Student: The target is a putative pre-16S rRNA nuclease, with this sequence: MATAEIEEIPALLKPGQTVAGLDLGTKTIGLAVSDLGLSFAHPRPVIKRVKFTIDAQVLLKALETDKVGVIVIGLPMNMDGTAGPRVQATRAFVRTMQPLTDLPFVFWDERLSTVAVERALIGMDVSRGKRADRIDSAAAAFILQGALDRLHMMRRNDYDAG

The starting minibinder is: DDDYYVEAMLAFESDDPILVFIMAAFYIYRFIMRYAERYGIDLKKVREDFLREVRAVNRNIDGLSPKEVKEKIIEILEKVLRRLEAQ

Predicted complex (target, then binder):
């Protein structure tokens, strides 16, 4: 299944479904899920990576629990617009996930959000160790919130204030 | 006015004060930056001021409850907005 664009998310969601955000790391998959109103991102427990087939099943079960209808995944483009190895790994992950699920994936370009402060917040505590899982979940929420903000702006422009 | 980020911060719930700190600071920063952009305020200075205040809270984060963390972040918002409005 081809990936979807951010603008397609409202049409792809069924009533009662949420949107998930993913932050793909080498050792973890950060996970966040939206509320039903698509207003804000709520971090979920990080998924510790073991091997793809195990990781995929853990992820898909978590997504089912939260009634996720669309998956937004962060695309860590370099600030100059070039794609590094992390982008290629992210695209590969999505490609291997697509046969396992009907859920559409949407890439979210991380340059579209306020990355500098987000990284500063994460950096304040990452070097101290045991809080890494919490930080990975927050990063996924940052990615998802960026996408939700874009969708919120689109809905405000179309919203009849009545 | 768009206070959506403030509402997101108030609605976010967790028993982990560190996660509350990270998410509350994140939401309030996005509100402040949107406000500053709307009024043409120097974003670099605003970012530096916000981060300075957040670092002060971070130094004592383990001693604060989730509710106390939210209260500290609201105080940062009020302080930063008052400074911006005084310009």

Tutor: The structures and outcomes here all come from a prediction model, with no measurements of binding behind them.

Student: What happens with Met9Ala and Ile22Leu in the binder? Met9 has no lasting contact with the target, while Ile22 rests against target Phe142.

Tutor: The variant ranks higher than the start and becomes the incumbent, carrying both swaps forward. Leu22 meets target Leu121, Ile135 and Ala138, while Ala9 stays out of contact. Leucine's shape probably suits this hydrophobic patch, though the swaps are not tested separately.

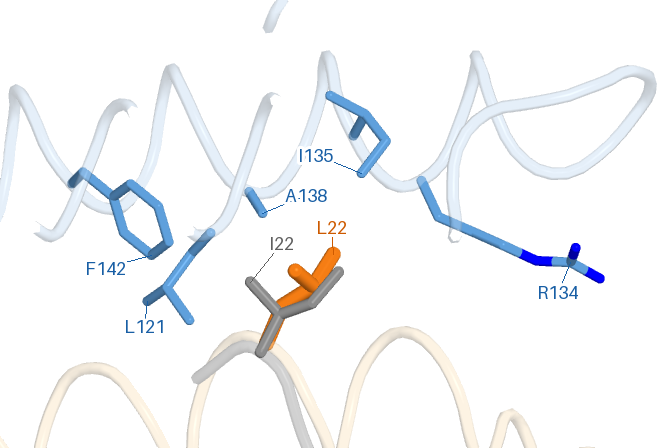
Ile22Leu near target Leu121, Ile135, Ala138 and Phe142, with the old side chain gray, the new one orange and target residues blue. Here and below, any dashes link polar atoms that lie close in one sampled model; some don't hold up in repeat predictions, and the text doesn't count them.

Student: How about Leu19Asn with Met23Phe? Both old residues touch target Pro43, and Met23 also reaches target Ala138, Ala141 and Phe142.

Tutor: This variant is far inferior by the score. The binder can no longer be placed reliably, so its new contacts are unknown. A polar group at 19 and a rigid ring at 23 could each disrupt this nonpolar surface.

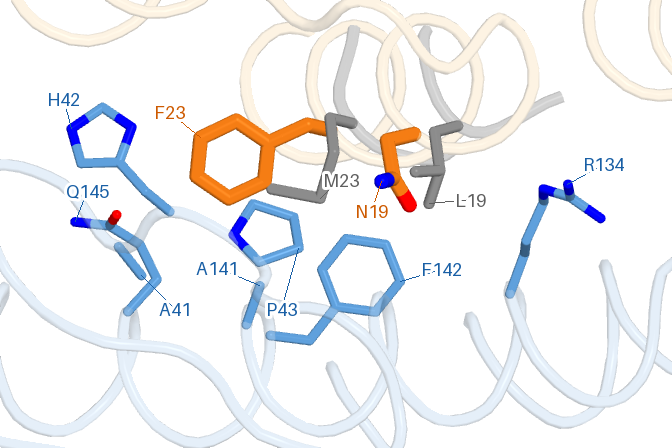
Leu19Asn and Met23Phe near target Pro43, Arg134, Ala141 and Phe142.

Student: And Leu19Gln with Arg55Lys? Leu19 lies against target Pro43, and Arg55 against target Met124.

Tutor: Predicted affinity decreases. Lys55 keeps its contact, but Gln19 only grazes target Pro43, Arg134 and Ser137. Losing a hydrophobic side chain beside the proline is a plausible cause, though Lys55 may contribute.

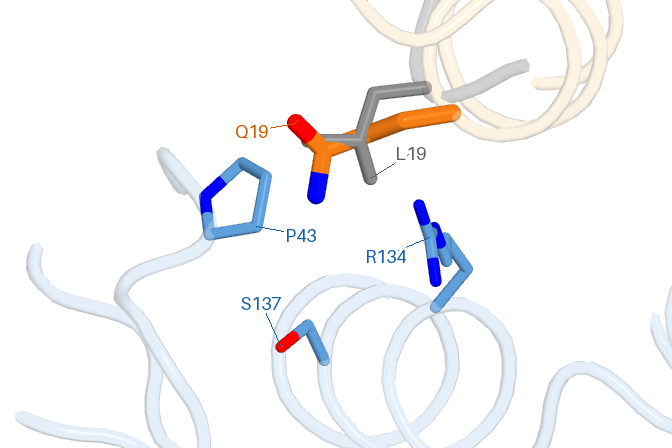
Leu19Gln near target Pro43, Arg134 and Ser137.

Student: What do Ala25Lys and Val54Arg do? Ala25 touches target Leu121, and Val54 touches target Met124.

Tutor: The predicted effect is negative. Arg54 forms a salt bridge with target Asp125, but Lys25 merely brushes target Ile122. Binder Leu19 loses target Pro43, and binder Leu22 trades target Leu121 for Ile122. The long, charged side chains seem to disturb more packing than the bridge repays.

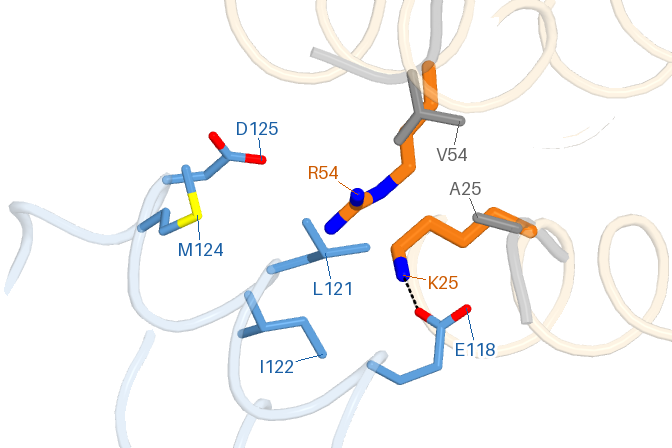
Ala25Lys and Val54Arg near target Leu121, Ile122, Met124 and Asp125.

Student: Consider Leu22Phe with Tyr27Phe. Leu22 sits on target Leu121, Ile135 and Ala138, and Tyr27 hydrogen-bonds to target Gln145 and the backbone of target Ala41.

Tutor: The pair ranks lower than the incumbent. Phe22 keeps leucine's partners, and Phe27 still leans on target Gln145, but without a hydroxyl its hydrogen bonds are gone. That loss is the likelier explanation.

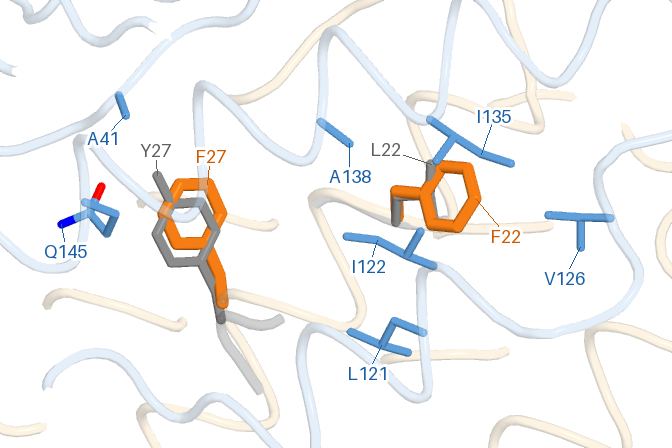
Leu22Phe and Tyr27Phe near target Ala41, Leu121, Ile135, Ala138 and Gln145.

Student: What about Leu22Tyr, on that same patch, with Asp62Ser? Asp62 has a salt bridge to target Arg131.

Tutor: The ranking is essentially unchanged, so the incumbent stays. Tyr22 keeps leucine's partners, Ser62 leaves the interface, and binder Met23 loses target Ala138. Unless the effects cancel, a ring of this size fits at 22 and the bridge matters little.

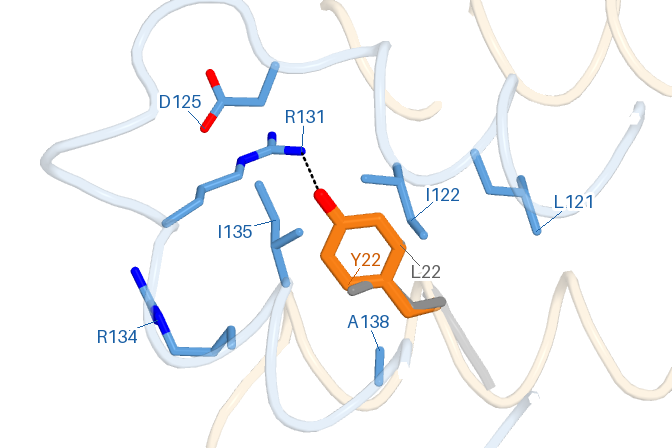
Leu22Tyr near target Leu121, Ile135 and Ala138.

Student: And Leu19Ile with Asp62Leu, replacing the residues that meet target Pro43 and Arg131, respectively?

Tutor: The predicted effect is about neutral, and neither is kept. Ile19 rests on target Arg134, while Leu62 only skims target Arg128 and Arg131. Given the asparagine and glutamine variants, hydrophobic character seems to count at 19, and the bridge again looks dispensable.

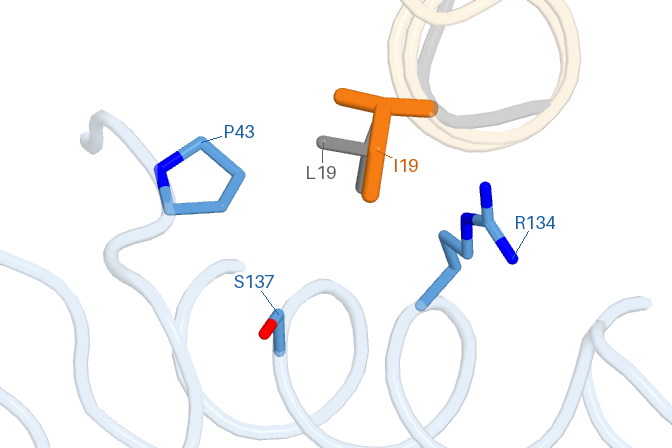
Leu19Ile near target Pro43, Arg134 and Ser137.

Student: How do Ile18Val and Arg30Lys fare? Ile18 lies along target Arg131 and Arg134. Arg30 hydrogen-bonds to target Thr114 and forms salt bridges with target Glu118 and Asp149.

Tutor: Predicted affinity increases, and this becomes the incumbent. Val18 keeps the same partners, while Lys30 retains only the bridge to target Asp149. The contacts do not explain the gain, and neither swap can take the credit alone.

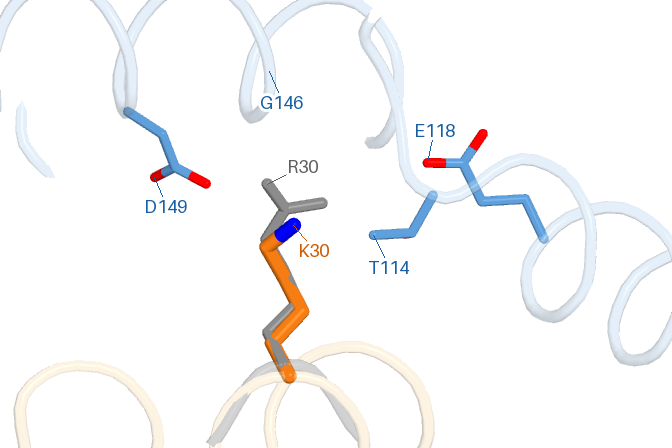
Arg30Lys near target Thr114, Glu118 and Asp149.

Student: What of Leu22Val with Arg55Lys? Leu22 covers target Leu121, Ile135 and Ala138, and Arg55 touches target Met124.

Tutor: They are predicted to weaken binding. Lys55 holds its contact, but Val22 gives up leucine's partners for target Phe142, the partner of the original isoleucine. A side chain branching close to the backbone may fill this patch less well. However, both variants containing Lys55 rank lower, so it could share the blame.

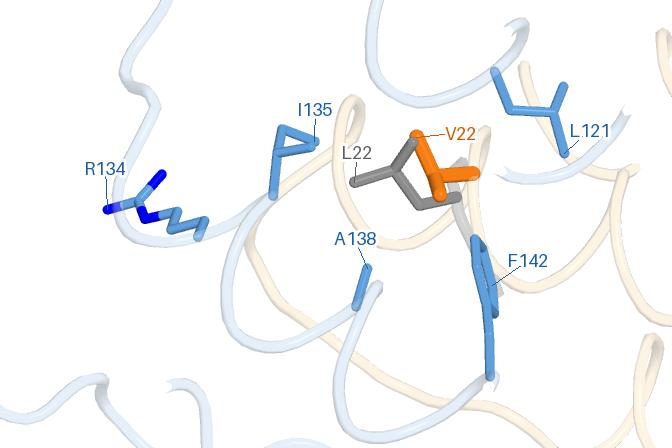
Leu22Val near target Leu121, Ile135, Ala138 and Phe142.

Student: Suppose Ala25Arg comes with Lys30Thr. Ala25 touches target Leu121, and Lys30 pairs with target Asp149.

Tutor: That variant is inferior by the score. Arg25 bridges to target Glu118 and Asp125, while Thr30 hydrogen-bonds to target Thr114 and gives up Asp149. Binder Leu22 also loses target Leu121, as it does in the Lys25 variant. Crowding at 25 and the missing charge at 30 may both hurt.

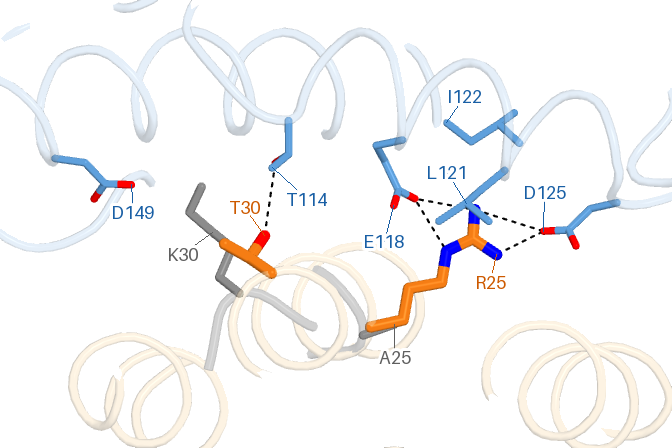
Ala25Arg and Lys30Thr near target Thr114, Glu118, Leu121, Asp125 and Asp149.

Student: And Lys30His with Arg55Glu? The old residues engage target Asp149 and Met124, respectively.

Tutor: Predicted affinity decreases sharply. His30 hydrogen-bonds to target Thr114 with no bridge to Asp149, Glu55 still touches target Met124, and binder Arg47 loses target Val117. Both swaps make the binder more negative near an acidic stretch of the target, which may explain the drop.

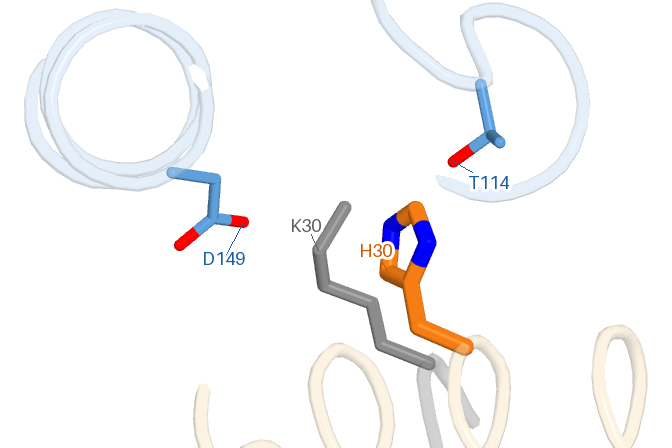
Lys30His near target Thr114 and Asp149.

Student: What follows from Ala8Gly and Phe21Tyr? Ala8 sits against target Phe40, and Phe21 against target Met124.

Tutor: The predicted effect is positive, and both enter the incumbent. Gly8 hardly reaches target Phe40, while Tyr21 hydrogen-bonds to the backbone of target Ile122 and rests on Val126. The binder shifts: its Lys30 gains a bridge to target Glu118, and its Arg47 and Leu51 take over target Leu121 from Leu22 and Ala25. The new hydroxyl may anchor this pose, though the glycine could also help.

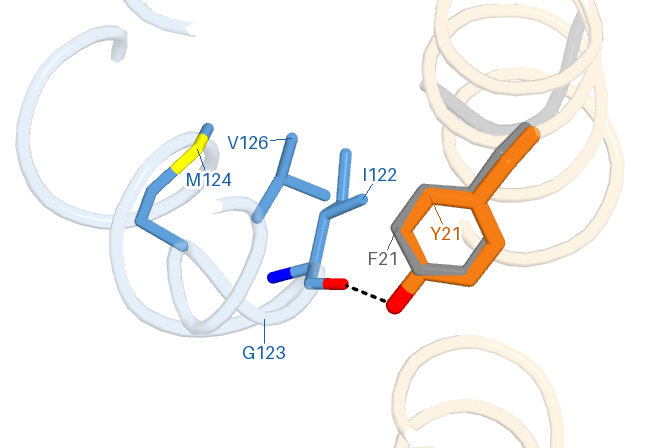
Phe21Tyr near target Ile122, Met124 and Val126.

Student: How about Leu22Trp with Phe26Tyr? Leu22 now touches target Arg134, Ile135 and Ala138, and Phe26 nestles among target Glu118, Ile122, Phe142 and Gln145.

Tutor: It ranks far lower. Both new residues keep those partners and Trp22 adds target Met124, but binder Met23 loses target Ala138 and binder Asn58 loses target Asp125. Tryptophan may be too bulky, or the hydroxyl at 26 may be poorly accommodated; the contacts do not settle which.

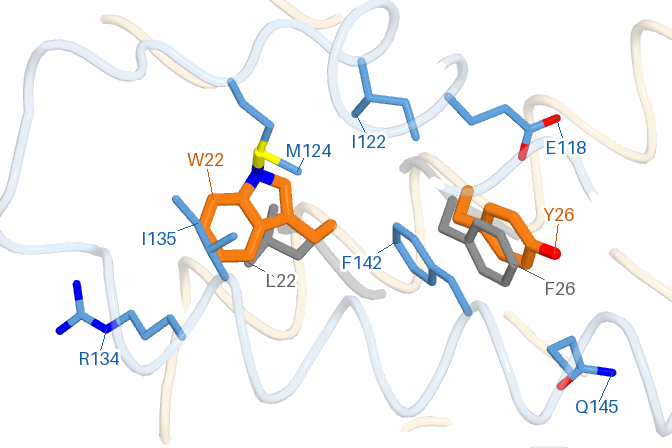
Leu22Trp and Phe26Tyr near target Glu118, Ile122, Met124, Ile135 and Phe142.

Student: Take Tyr29Glu with Arg47Phe. Tyr29 leans on target Glu118, and Arg47 on target Leu121.

Tutor: Binding is predicted to weaken. Glu29 just brushes target Val117, and Phe47 finds no consistent partner. Binder Tyr21 loses its backbone hydrogen bond, and binder Lys30 its bridge to target Glu118. Repulsion between the new glutamate and that target glutamate is a reasonable guess.

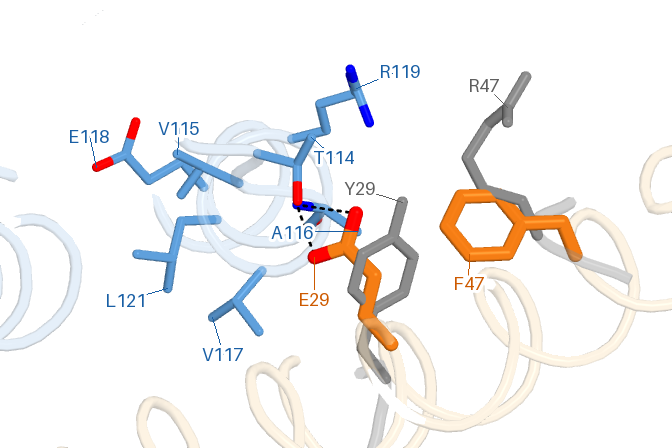
Tyr29Glu and Arg47Phe near target Val117, Glu118 and Leu121.

Student: What about Tyr5Arg with Ala25Ile? Tyr5 lies against target Asp149 and hydrogen-bonds to it, while Ala25 now only grazes target Ile122.

Tutor: The predicted effect is strongly negative. Arg5 bridges to target Asp149, but Ile25 makes no lasting contact. Binder Tyr4 trades its hydrogen bond with the target Ser39 backbone for one with Asp149, and binder Tyr21 loses its own. Every variant enlarging position 25 ranks lower, suggesting limited room, though losing the ring at 5 may matter too.

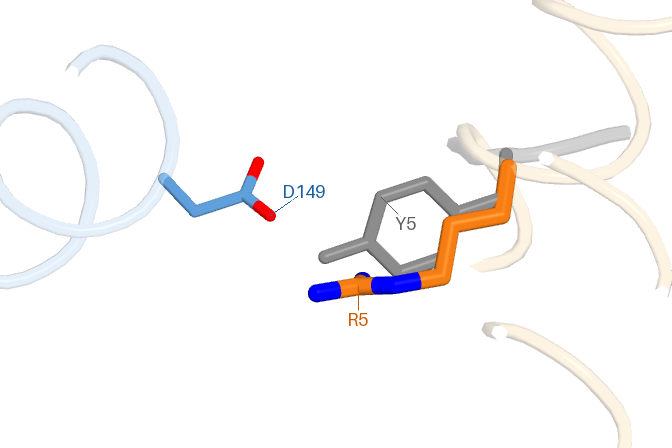
Tyr5Arg near target Asp149.

Student: And Met33Ile with Lys72Ala? Neither old residue is in regular contact with the target.

Tutor: By the score it is about level with the incumbent, which stays. Neither new residue engages the target, which probably explains the result. Binder Tyr21 loses its hydrogen bond here too, so that bond alone is unlikely to decide the ranking.

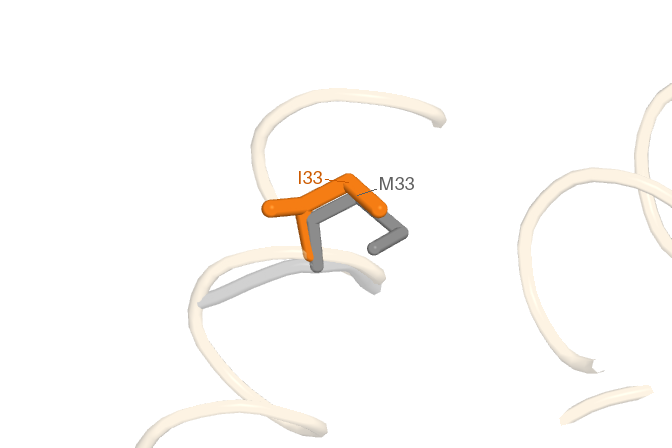
Met33Ile, with no target residue close enough to be drawn.

Student: How does Phe31Ala do with Arg47Phe? Phe31 has no persistent target contact, and Arg47 touches target Leu121.

Tutor: Predicted affinity hardly moves, and neither swap is kept. Ala31 stays out of contact, while Phe47 settles against target Ala116 and Val117. Phenylalanine appears tolerable at 47, which points toward Tyr29Glu as the cause of the earlier decline.

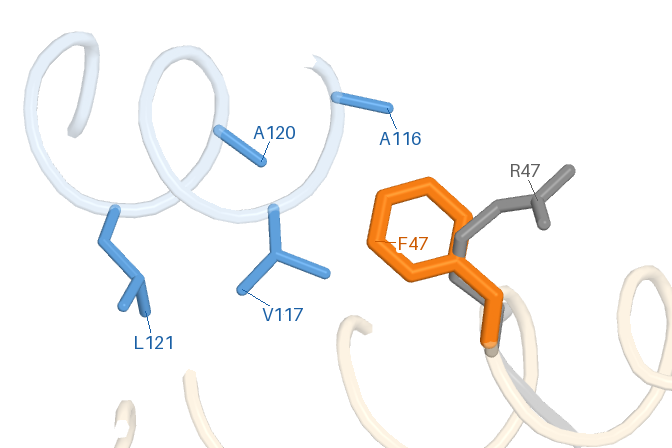
Arg47Phe near target Ala116, Val117 and Leu121.

Student: Which design is best overall?

Tutor: The one carrying Ala8Gly, Met9Ala, Ile18Val, Phe21Tyr, Ile22Leu and Arg30Lys. It ranks far higher than the start, and its interface is predicted with confidence. Its sequence is: DDDYYVEGALAFESDDPVLVYLMAAFYIYKFIMRYAERYGIDLKKVREDFLREVRAVNRNIDGLSPKEVKEKIIEILEKVLRRLEAQ

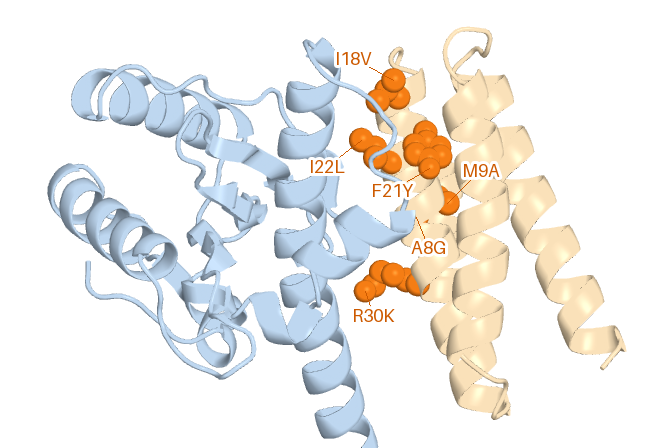
The whole final complex, with the target pale blue, the binder pale orange and side chains that differ from the start as orange spheres.

Student: So what does this target want from a binder?

Tutor: The predictions favor a hydrophobic face on the binder's second helix, though paired swaps leave each position's role an inference. That means leucine or isoleucine at 19, near target Pro43 and Arg134, and leucine at 22 against target Ile135 and Ala138, with tyrosine apparently tolerated. Binder Met23 and Phe26 complete the face, reaching target Ala141 and Phe142, respectively.

Around it, they favor binder tyrosines: at 5 for target Asp149, at 21 for the target Ile122 backbone, and at 27 for target Gln145 and the Ala41 backbone. Binder position 30 seems to need a positive charge between target Glu118 and Asp149, with lysine in the best design, and position 25 does best as alanine.

They disfavor binder variants with polar residues at 19, valine or tryptophan at 22, bulk at 25, or glutamate at 29 or 55. Extra salt bridges appear to be poor compensation for disturbed hydrophobic packing.